User: The target is small ribosomal subunit protein bS6 from Chloroflexota: MNGANERQYELVYILRPQLDEAGINSFDARLCEAITAQGGHDIATELWGKRTLAYPINRQYEGYYILHRFQMPPTGTEEVERLLRYSEDVMRFLLMRRDE

The starting antibody Fv, numbered sequentially along each chain (H: marks heavy, L: light, and target residues have no prefix), is: VH: QVQLVQSGAEVKKPGASVKVSCKASGYISTNLVIHWVRQAPGQGLEWVGWIAIYEDYQFYAQKFRGRVTMTRDTSISTAYMELSRLRSDDTAVYYCARTNDDRDNPAFEYWGRGTLVTVSS VL: QAVLTQPPSVSGAPGQRVTISCTGSSSENSFFEDVHWYQQLPGTAPKLLIYGDNKRASGVPDRFSGSKSGTSASLAITGLQAEDEADYYCQSLDFSANAMVFGGGTQLTVL

Predicted structure:
Amino acid sequence: MNGANERQYELVYILRPQLDEAGINSFDARLCEAITAQGGHDIATELWGKRTLAYPINRQYEGYYILHRFQMPPTGTEEVERLLRYSEDVMRFLLMRRDE
Amino acid sequence: QVQLVQSGAEVKKPGASVKVSCKASGYISTNLVIHWVRQAPGQGLEWVGWIAIYEDYQFYAQKFRGRVTMTRDTSISTAYMELSRLRSDDTAVYYCARTNDDRDNPAFEYWGRGTLVTVSS
Amino acid sequence: QAVLTQPPSVSGAPGQRVTISCTGSSSENSFFEDVHWYQQLPGTAPKLLIYGDNKRASGVPDRFSGSKSGTSASLAITGLQAEDEADYYCQSLDFSANAMVFGGGTQLTVL
């Protein structure tokens, strides 16, 4: 029981624009499973859709934006970031702690 | 050596429009994107948006949507920024800028000298 | 809209070390990426100093350095020189607004 060690996180990530809805949902399901495996819970998801980037990434001008808000022990952040960092579908991500 | 050459100073009345140009010269990569950043006298820097020169993409900061239009002339590697319904608080130096080629951490390495736009009644 | 907050001014004597802070808003809807730093001498365009939190741009002396922890970034200038007297701006991308954001700027005075 480590409830006092949980933190509030927000994660935004950008998927490559060539993915279809099934590919987006499949990756997002894998990510949510990884968060849950690290003790994450109460995952709130916002699909921001395909957006023009504020600057091009690897010659891409668009990407699919997804936001998650969740609670998780901070020991889980390394594994969640590792999945994002090494996925070919993830163009960029930012994981932030919000529970100052 | 990359250079960004901007059009000259403009004086406008409130309610008018202004169109500023930014020509890229020197060695230029195929993914040229020109950003516009303005600075009112004695004030900080404010991002306006960007336009791609070689593709049909542009993006405007929320504050300027509905008043700014960016266009390009691909044949001369030139970006244009037009701001309409000018107000006195649009008085500023308008810079164009381009990022470095860093794939992971692009930042504004190249800047034009700026174009002063004065809006006076 | 997300805000990057800088102190309005800092000062230091020649040879000293100064730091300039850049703090992002803690709003749920602001997601700041890497922080970049620019120097602006009077009457000139901004010049890139530091990008990607801590990388020096070409030609920038190693007495300029950057760091970032959480929502707060810092530009440090050691061995302060008279020519360092300028305005300094931080800049980042706010993912949620999909917008480039500049800090309000810091005026550095060399005493």
């Amino acid at each position: 029981m480590n409830g006092a060690n949980e933190r509030q996180y927000e994660l935004v990530y950008i998927l490559r624009p060539q993915l279809d809805e099934a590919g987006i949902n499949s990756f997002d399901a894998r990510l949510c499973e990884a968060i849950t495996a690290q003790g994450g819970h109460d995952i709130a998801t916002e699909l921001w859709g395909k957006r023009t980037l504020a600057y091009p990434i690897n010659r891409q001008y668009e990407g699919y934006y997804i936001l998650h808000r969740f609670q998780m022990p901070p020991t889980g952040t390394e594994e969640v970031e590792r999945l994002l960092r090494y996925s070919e579908d993830v163009m960029r991500f930012l994981l932030m702690r919000r529970d100052e | 050596q990359v250079q960004l050459v901007q059009s000259g100073a403009e004086v406008k009345k409130p309610g008018a429009s202004v169109k500023v140009s930014c020509k890229a010269s020197g060695y230029i990569s195929t993914n040229l994107v020109i950003h516009w950043v303005r600075q009112a006298p004695g004030q900080g820097l404010e991002w306006v948006g960007w336009i791609a020169i070689y593709e049909d993409y542009q993006f405007y900061a929320q504050k300027f949507r509905g008043r700014v239009t960016m266009t390009r002339d691909t044949s001369i590697s030139t970006a244009y920024m037009e701001l309409s319904r000018l107000r006195s608080d649009d008085t500023a130096v308008y810079y164009c800028a381009r990022t470095n080629d860093d794939r992971d951490n692009p930042a504004f390495e190249y800047w034009g000298r700026g174009t002063l736009v004065t809006v006076s009644s | 809209q997300a805000v990057l907050t800088q102190p309005p001014s800092v000062s230091g004597a020649p040879g000293q070390r100064v730091t300039i802070s850049c703090t992002g808003s803690s709003s749920e809807n602001s997601f700041f990426e890497d922080v970049h730093w620019y120097q602006q001498l009077p009457g000139t365009a901004p010049k890139l100093l530091i990008y990607g939190d801590n990388k020096r741009a070409s030609g920038v002396p190693d007495r300029f350095s950057g760091s970032k922890s959480g929502t707060s970034a810092s530009l440090a200038i050691t061995g302060l020189q008279a020519e360092d007297e300028a305005d300094y701006y931080c800049q980042s991308l706010d993912f949620s607004a999909n917008a480039m954001v500049f800090g309000g700027g810091t005026q550095l005075t060399v005493l």

Expert: All structures and effects on binding here are model predictions, with nothing measured.

User: What do L:F31->Y and L:L93->V do together?

Expert: L:F31 lies against E10, V12, L67 and M96, and L:L93 against Y55. The pair is predicted to be highly advantageous, and this variant becomes the parent sequence. L:Y31 keeps the ring's contacts, reaches W48 and hydrogen bonds to E10 and R69, while L:V93 still meets Y55. The hydroxyl plausibly suits the charged rim of this hydrophobic patch, though either change could contribute.

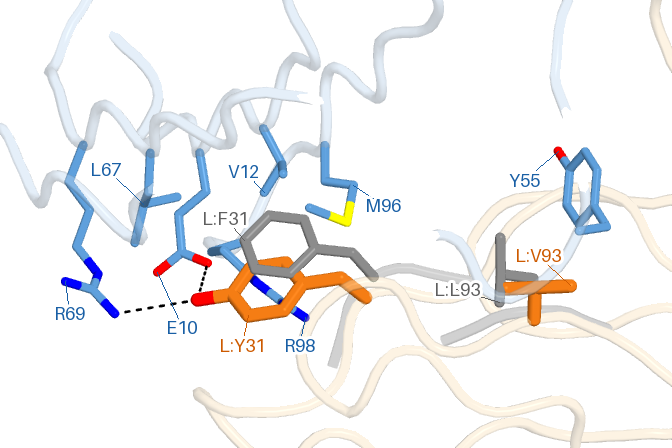
L:F31->Y and L:L93->V near E10, V12, Y55 and R69, with old side chains gray, new ones orange and target residues blue. Dashes in these pictures mark polar contacts in a single prediction; only those that persist from model to model count as bonds in the text.

User: What about L:A99->I?

Expert: L:A99 only grazes A54. The variant is inferior by the score and is set aside. Isoleucine gains no contact, and neighboring L:N98 loses its hydrogen bond to R51, perhaps because the added bulk disturbs the loop.

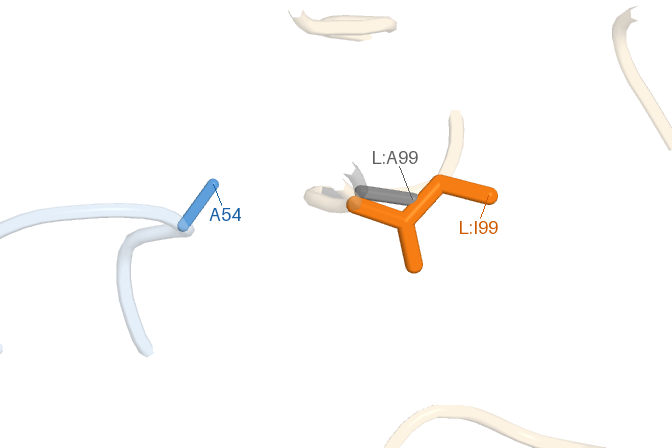
L:A99->I beside A54.

User: And H:Y57->K with H:P106->S?

Expert: H:Y57 touches Y61 and E62, and H:P106 touches Y55. These changes are computed to be favorable, and both join the parent sequence. Lysine retains Y61 and forms a salt bridge with E62, while serine retains Y55. H:H35, H:W47 and H:F59 gain contacts along L53 to Y55. Charge pairing or a more flexible loop could explain the gain.

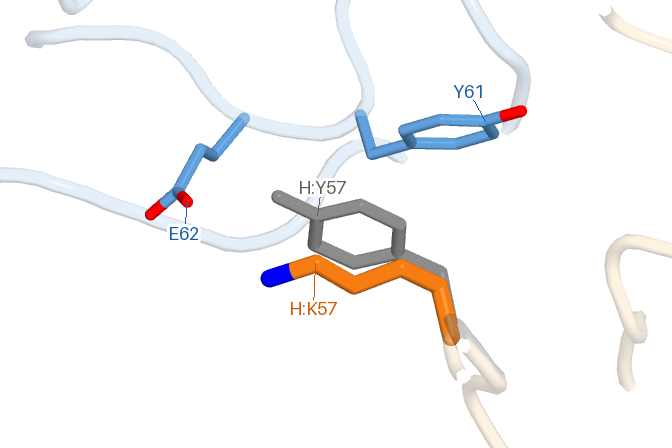
H:Y57->K beside Y61 and E62.

User: How do H:W50->M and H:F59->I fare?

Expert: H:W50 contacts T52 and Y61 and hydrogen bonds to the L53 and A54 backbone, while H:F59 covers T52 to A54. The pair is predicted to destabilize the complex greatly. Methionine meets only A54, and isoleucine hardly reaches T52. This stretch probably needs broad aromatic surfaces, the indole's hydrogen bonding, or both.

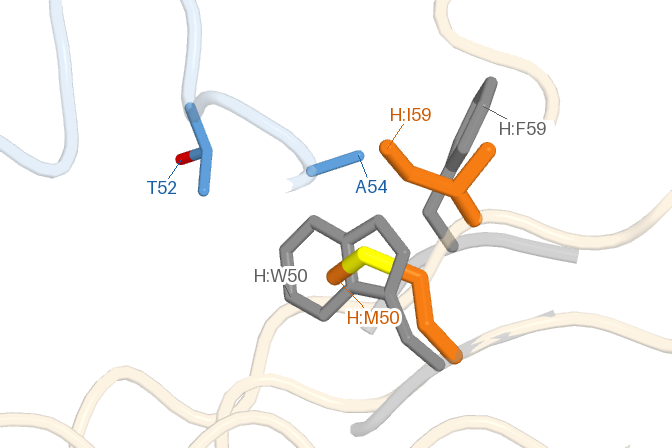
H:W50->M and H:F59->I near T52 and A54, with the old binder overlaid on the new pose.

User: What does L:S30->Q do?

Expert: L:S30 hydrogen bonds to R98 through its backbone. The change is predicted to be neutral, so the parent sequence stays. Glutamine makes the same bond, which presumably depends little on the side chain.

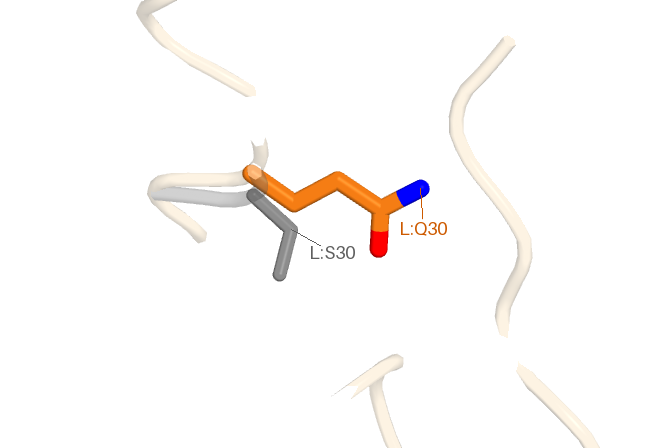
L:S30->Q, with no target residue near enough to draw.

User: What happens with H:A52->I and L:N98->M?

Expert: H:A52 touches Y61, and L:N98 hydrogen bonds to R51, Y65 and the T52 backbone. This variant is far inferior by the score. Isoleucine adds P56, and methionine rests against R51 and Y65 without hydrogen bonding. The salt bridge from H:K57 to E62 also goes. Losing asparagine's polar network is a likely cost, though crowding at H:52 may contribute.

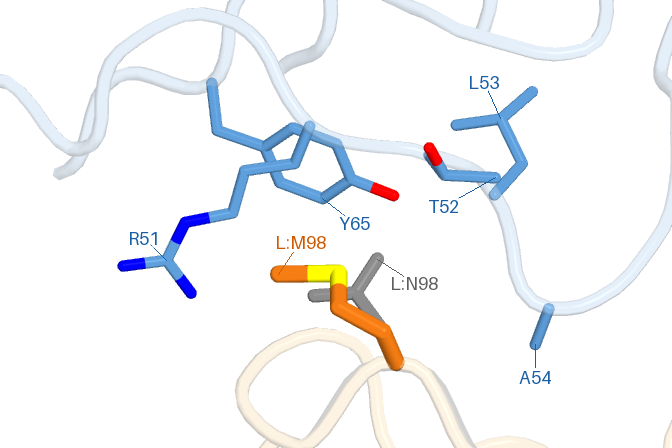
L:N98->M among R51, T52 and Y65.

User: And L:Y31->I?

Expert: L:Y31 hydrogen bonds to E10 and contacts V12, W48, L67 and M96. The change is predicted to be damaging. Isoleucine touches E10, V12 and M96 but makes no hydrogen bond, and seems too short to span the patch.

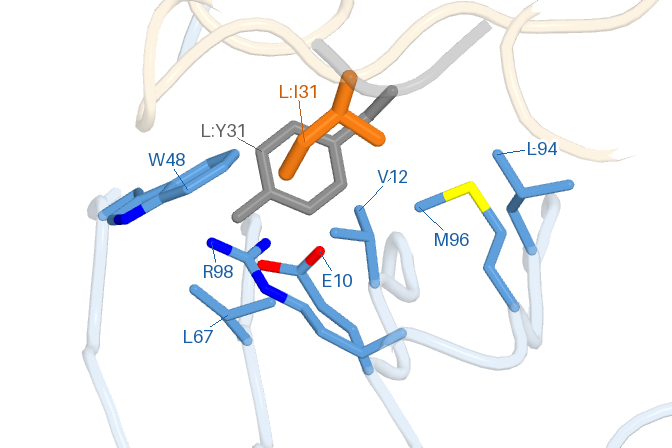
L:Y31->I near E10, V12, W48, L67 and M96.

User: How about L:F95->L?

Expert: L:F95 contacts V12, I14, R92 and L94, and its backbone bonds to R51. Leucine is predicted to be beneficial and enters the parent sequence. It keeps only V12 and L94, so the contacts do not explain the gain. A smaller side chain may simply sit more easily against the sheet.

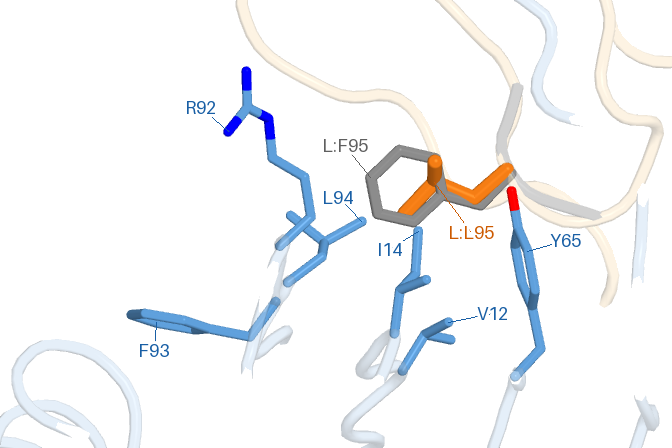
L:F95->L near V12, I14, R92 and L94.

User: What comes of L:Y31->W with L:M100->W?

Expert: L:Y31 bonds to E10 and R69 beside its hydrophobic patch, and L:M100 leans on Y55. The combination is computed to be strongly unfavorable. L:W31 adds L94 but loses those bonds. L:W100 bonds to the A54 backbone, while H:H35, H:W47 and H:W50 lose contacts along L53 to Y55. The missing hydroxyl, crowding of the heavy chain, or both may be responsible.

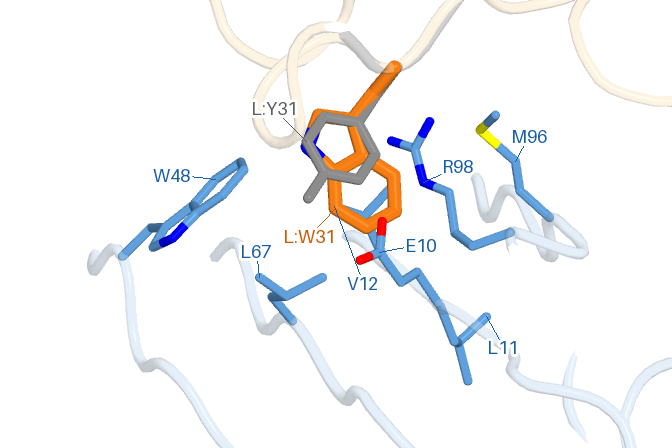
L:Y31->W near E10, V12, W48 and M96.

User: And H:F59->N with L:A99->G?

Expert: H:F59 lies along T52, L53 and A54, and L:A99 brushes A54. Together the changes are predicted to be very deleterious. Asparagine keeps T52 and bonds to the L53 backbone, and glycine stays marginal. H:W47 loses A54, and L:N98 its bond to R51. Reduced nonpolar coverage or a looser light-chain loop could outweigh the new bond.

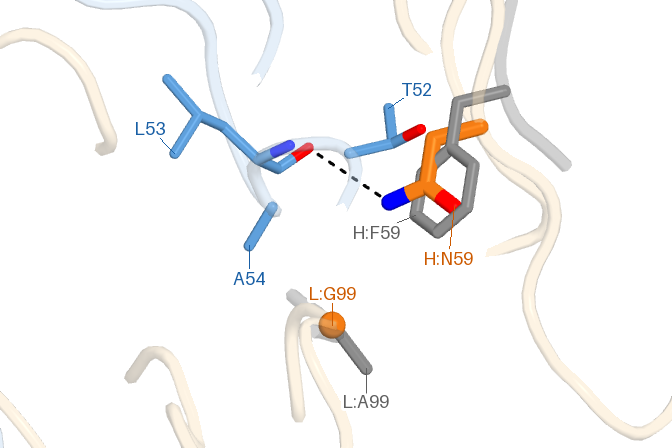
H:F59->N and L:A99->G beside T52, L53 and A54.

User: What about H:W50->M with L:L95->I?

Expert: H:W50 engages T52, Y61 and the L53 and A54 backbone, while L:L95 meets V12 and L94. By the score, this variant is far inferior. Methionine retains only Y61, and isoleucine trades L94 for I14. Both variants containing H:M50 fare badly, which points toward the lost indole, although neither isolates it.

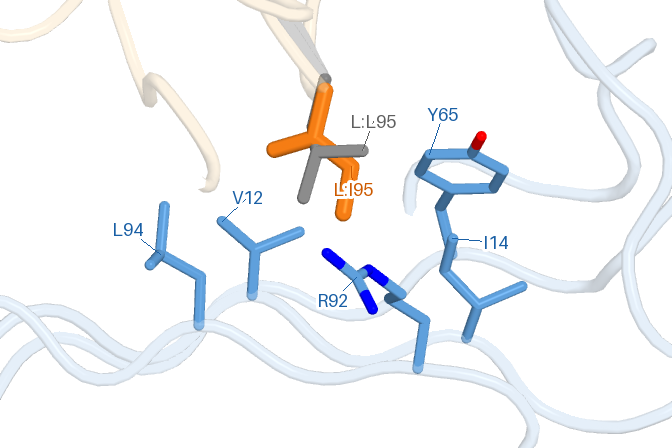
L:L95->I near V12, I14 and L94.

User: How does L:Y31->I fare now that L:L95 is present?

Expert: L:Y31 still bonds to E10 and R69 and spans the patch around V12. The change is again computed to be unfavorable. Isoleucine reaches only V12 and M96, and L:L95 loses V12, supporting a role for tyrosine's reach and hydroxyl.

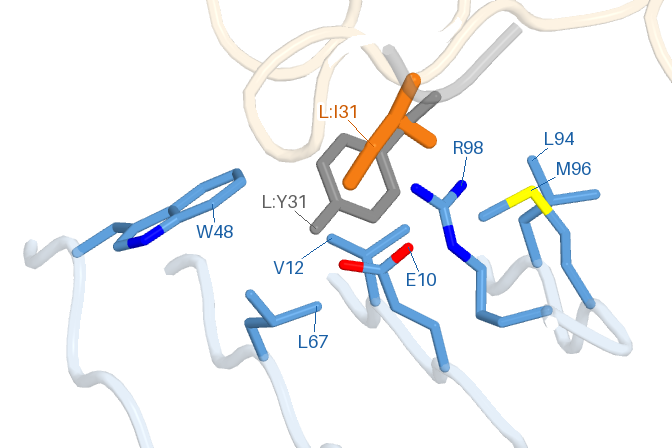
L:Y31->I beside E10, V12, L94 and M96.

User: What does H:N31->D do?

Expert: H:N31 rests against R59. Aspartate is predicted to be tolerated, with no clear gain, and is not kept. It adds a salt bridge to R59, whose value may be offset by the cost of stripping water from the charges.

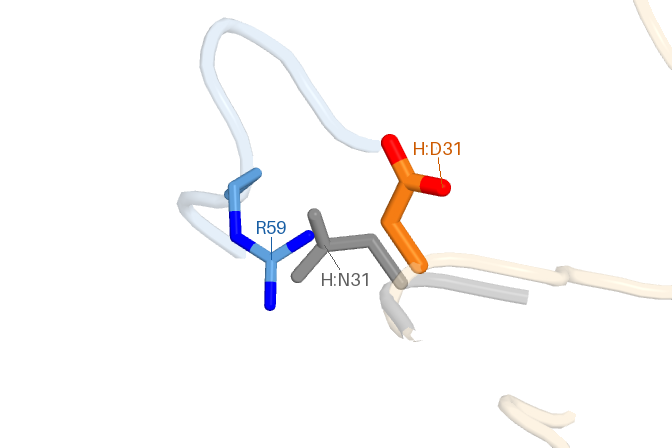
H:N31->D beside R59.

User: And H:V33->I with H:W50->F?

Expert: H:V33 touches P56, and H:W50 meets T52 and Y61 while bonding to the target backbone. The pair is predicted to destabilize the complex. Isoleucine adds Y61, and phenylalanine contacts A54 and Y61 but has no side-chain donor. An aromatic ring alone may be insufficient, though H:I33 could share the blame.

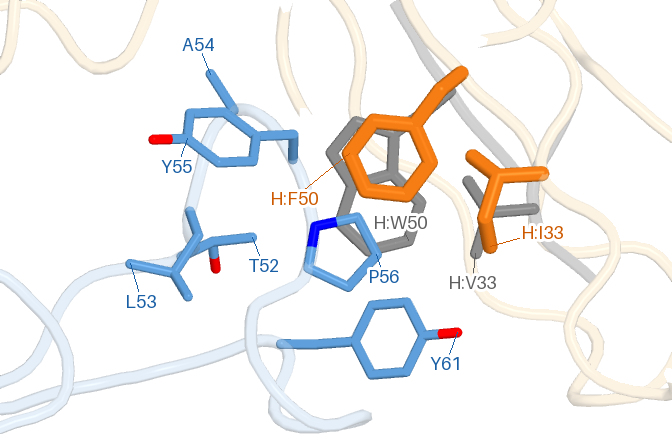
H:V33->I and H:W50->F near T52, A54, P56 and Y61.

User: What about L:S30->Q in the current parent sequence?

Expert: L:S30 still uses its backbone to reach R98. The variant is about level by the score and is not adopted. Glutamine preserves that bond, again suggesting that the side chain matters little.

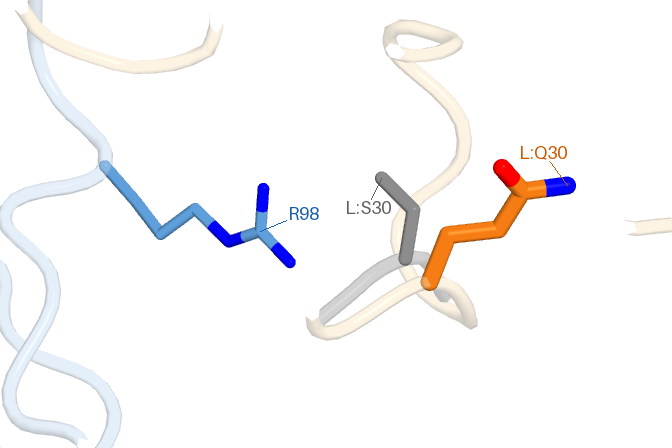
L:S30->Q beside R98.

User: How do H:N31->D and L:V93->L combine?

Expert: H:N31 contacts R59, and L:V93 contacts Y55. This pairing is predicted to be damaging. Both contacts persist, but aspartate forms no salt bridge here, and L:E33 loses its hydrogen bond to Y55. Since H:N31->D alone is neutral, leucine is the likelier cause, perhaps by crowding Y55.

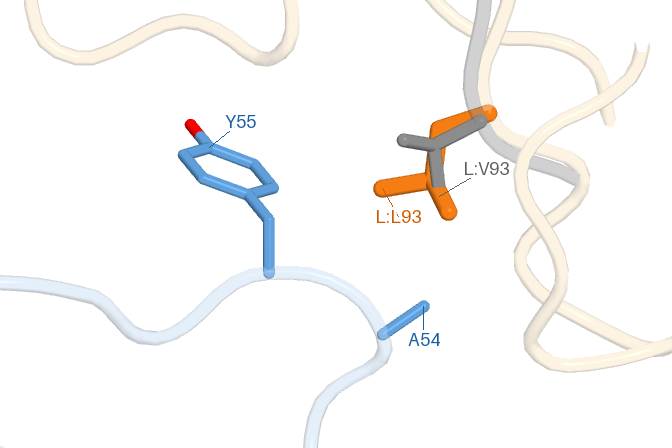
L:V93->L near A54 and Y55.

User: What happens with H:N105->D?

Expert: H:N105 makes only glancing contact with Y55 and R92. The change is predicted to be neutral, leaving the parent sequence as it is. Aspartate remains just as peripheral, apparently too poorly placed to pair with R92.

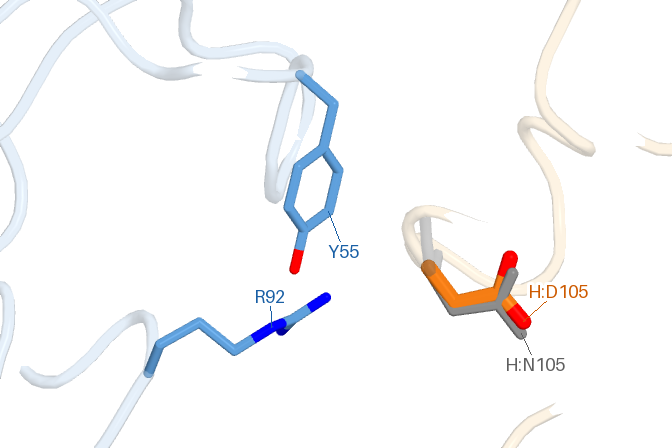
H:N105->D near Y55 and R92.

User: And L:S30->G with L:Y31->N?

Expert: The L:S30 backbone bonds to R98, while L:Y31 bonds to E10 and R69 and covers V12, W48, L67 and M96. The variant is computed to be unfavorable. Glycine keeps the backbone bond. Asparagine bonds to E10 and R98 but gives up R69, W48 and L67. Polar contacts probably cannot replace the ring, though glycine's flexibility may also hurt.

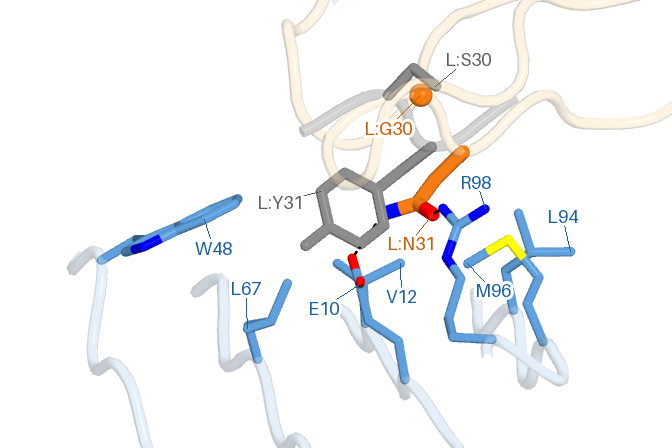
L:S30->G and L:Y31->N near E10, W48, L67 and R98.

User: Which design is best overall?

Expert: The best carries L:F31->Y, L:L93->V, L:F95->L, H:Y57->K and H:P106->S. It is far superior to the start by the score, with a confidently predicted interface.

Its sequence is: VH: QVQLVQSGAEVKKPGASVKVSCKASGYISTNLVIHWVRQAPGQGLEWVGWIAIYEDKQFYAQKFRGRVTMTRDTSISTAYMELSRLRSDDTAVYYCARTNDDRDNSAFEYWGRGTLVTVSS VL: QAVLTQPPSVSGAPGQRVTISCTGSSSENSYFEDVHWYQQLPGTAPKLLIYGDNKRASGVPDRFSGSKSGTSASLAITGLQAEDEADYYCQSVDLSANAMVFGGGTQLTVL

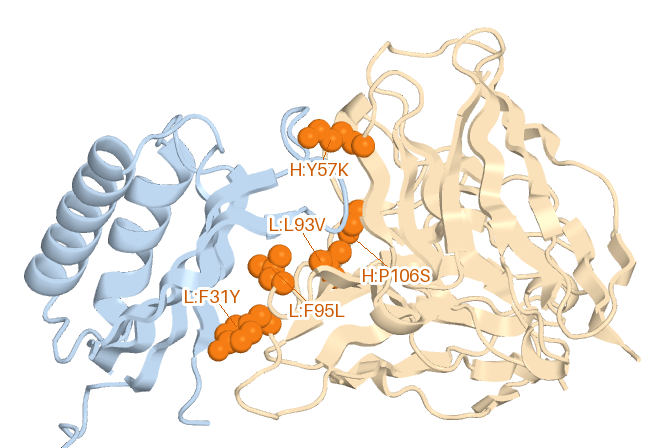
The final complex, with the target pale blue, the binder pale orange and side chains differing from the start as orange spheres.

User: What does this target want from a binder?

Expert: On the target's sheet, the predictions favor tyrosine at L:31, covering hydrophobic residues while bonding to E10 and R69, and leucine at L:95 against V12 and L94. Along R51 to Y61, they favor tryptophan at H:50 for backbone hydrogen bonding, phenylalanine at H:59, polar asparagine at L:98 and compact valine at L:93, plus H:K57 with H:S106, although that evidence comes from paired changes. Acidic L:E33 and H:D104 pair with R92 in the model, but no variant tests them.

The predictions argue against removing those aromatic rings, trading hydrogen bonds for bulk, or placing a large branched residue at L:99. Added negative charge at H:31 or H:105 brings no expected gain.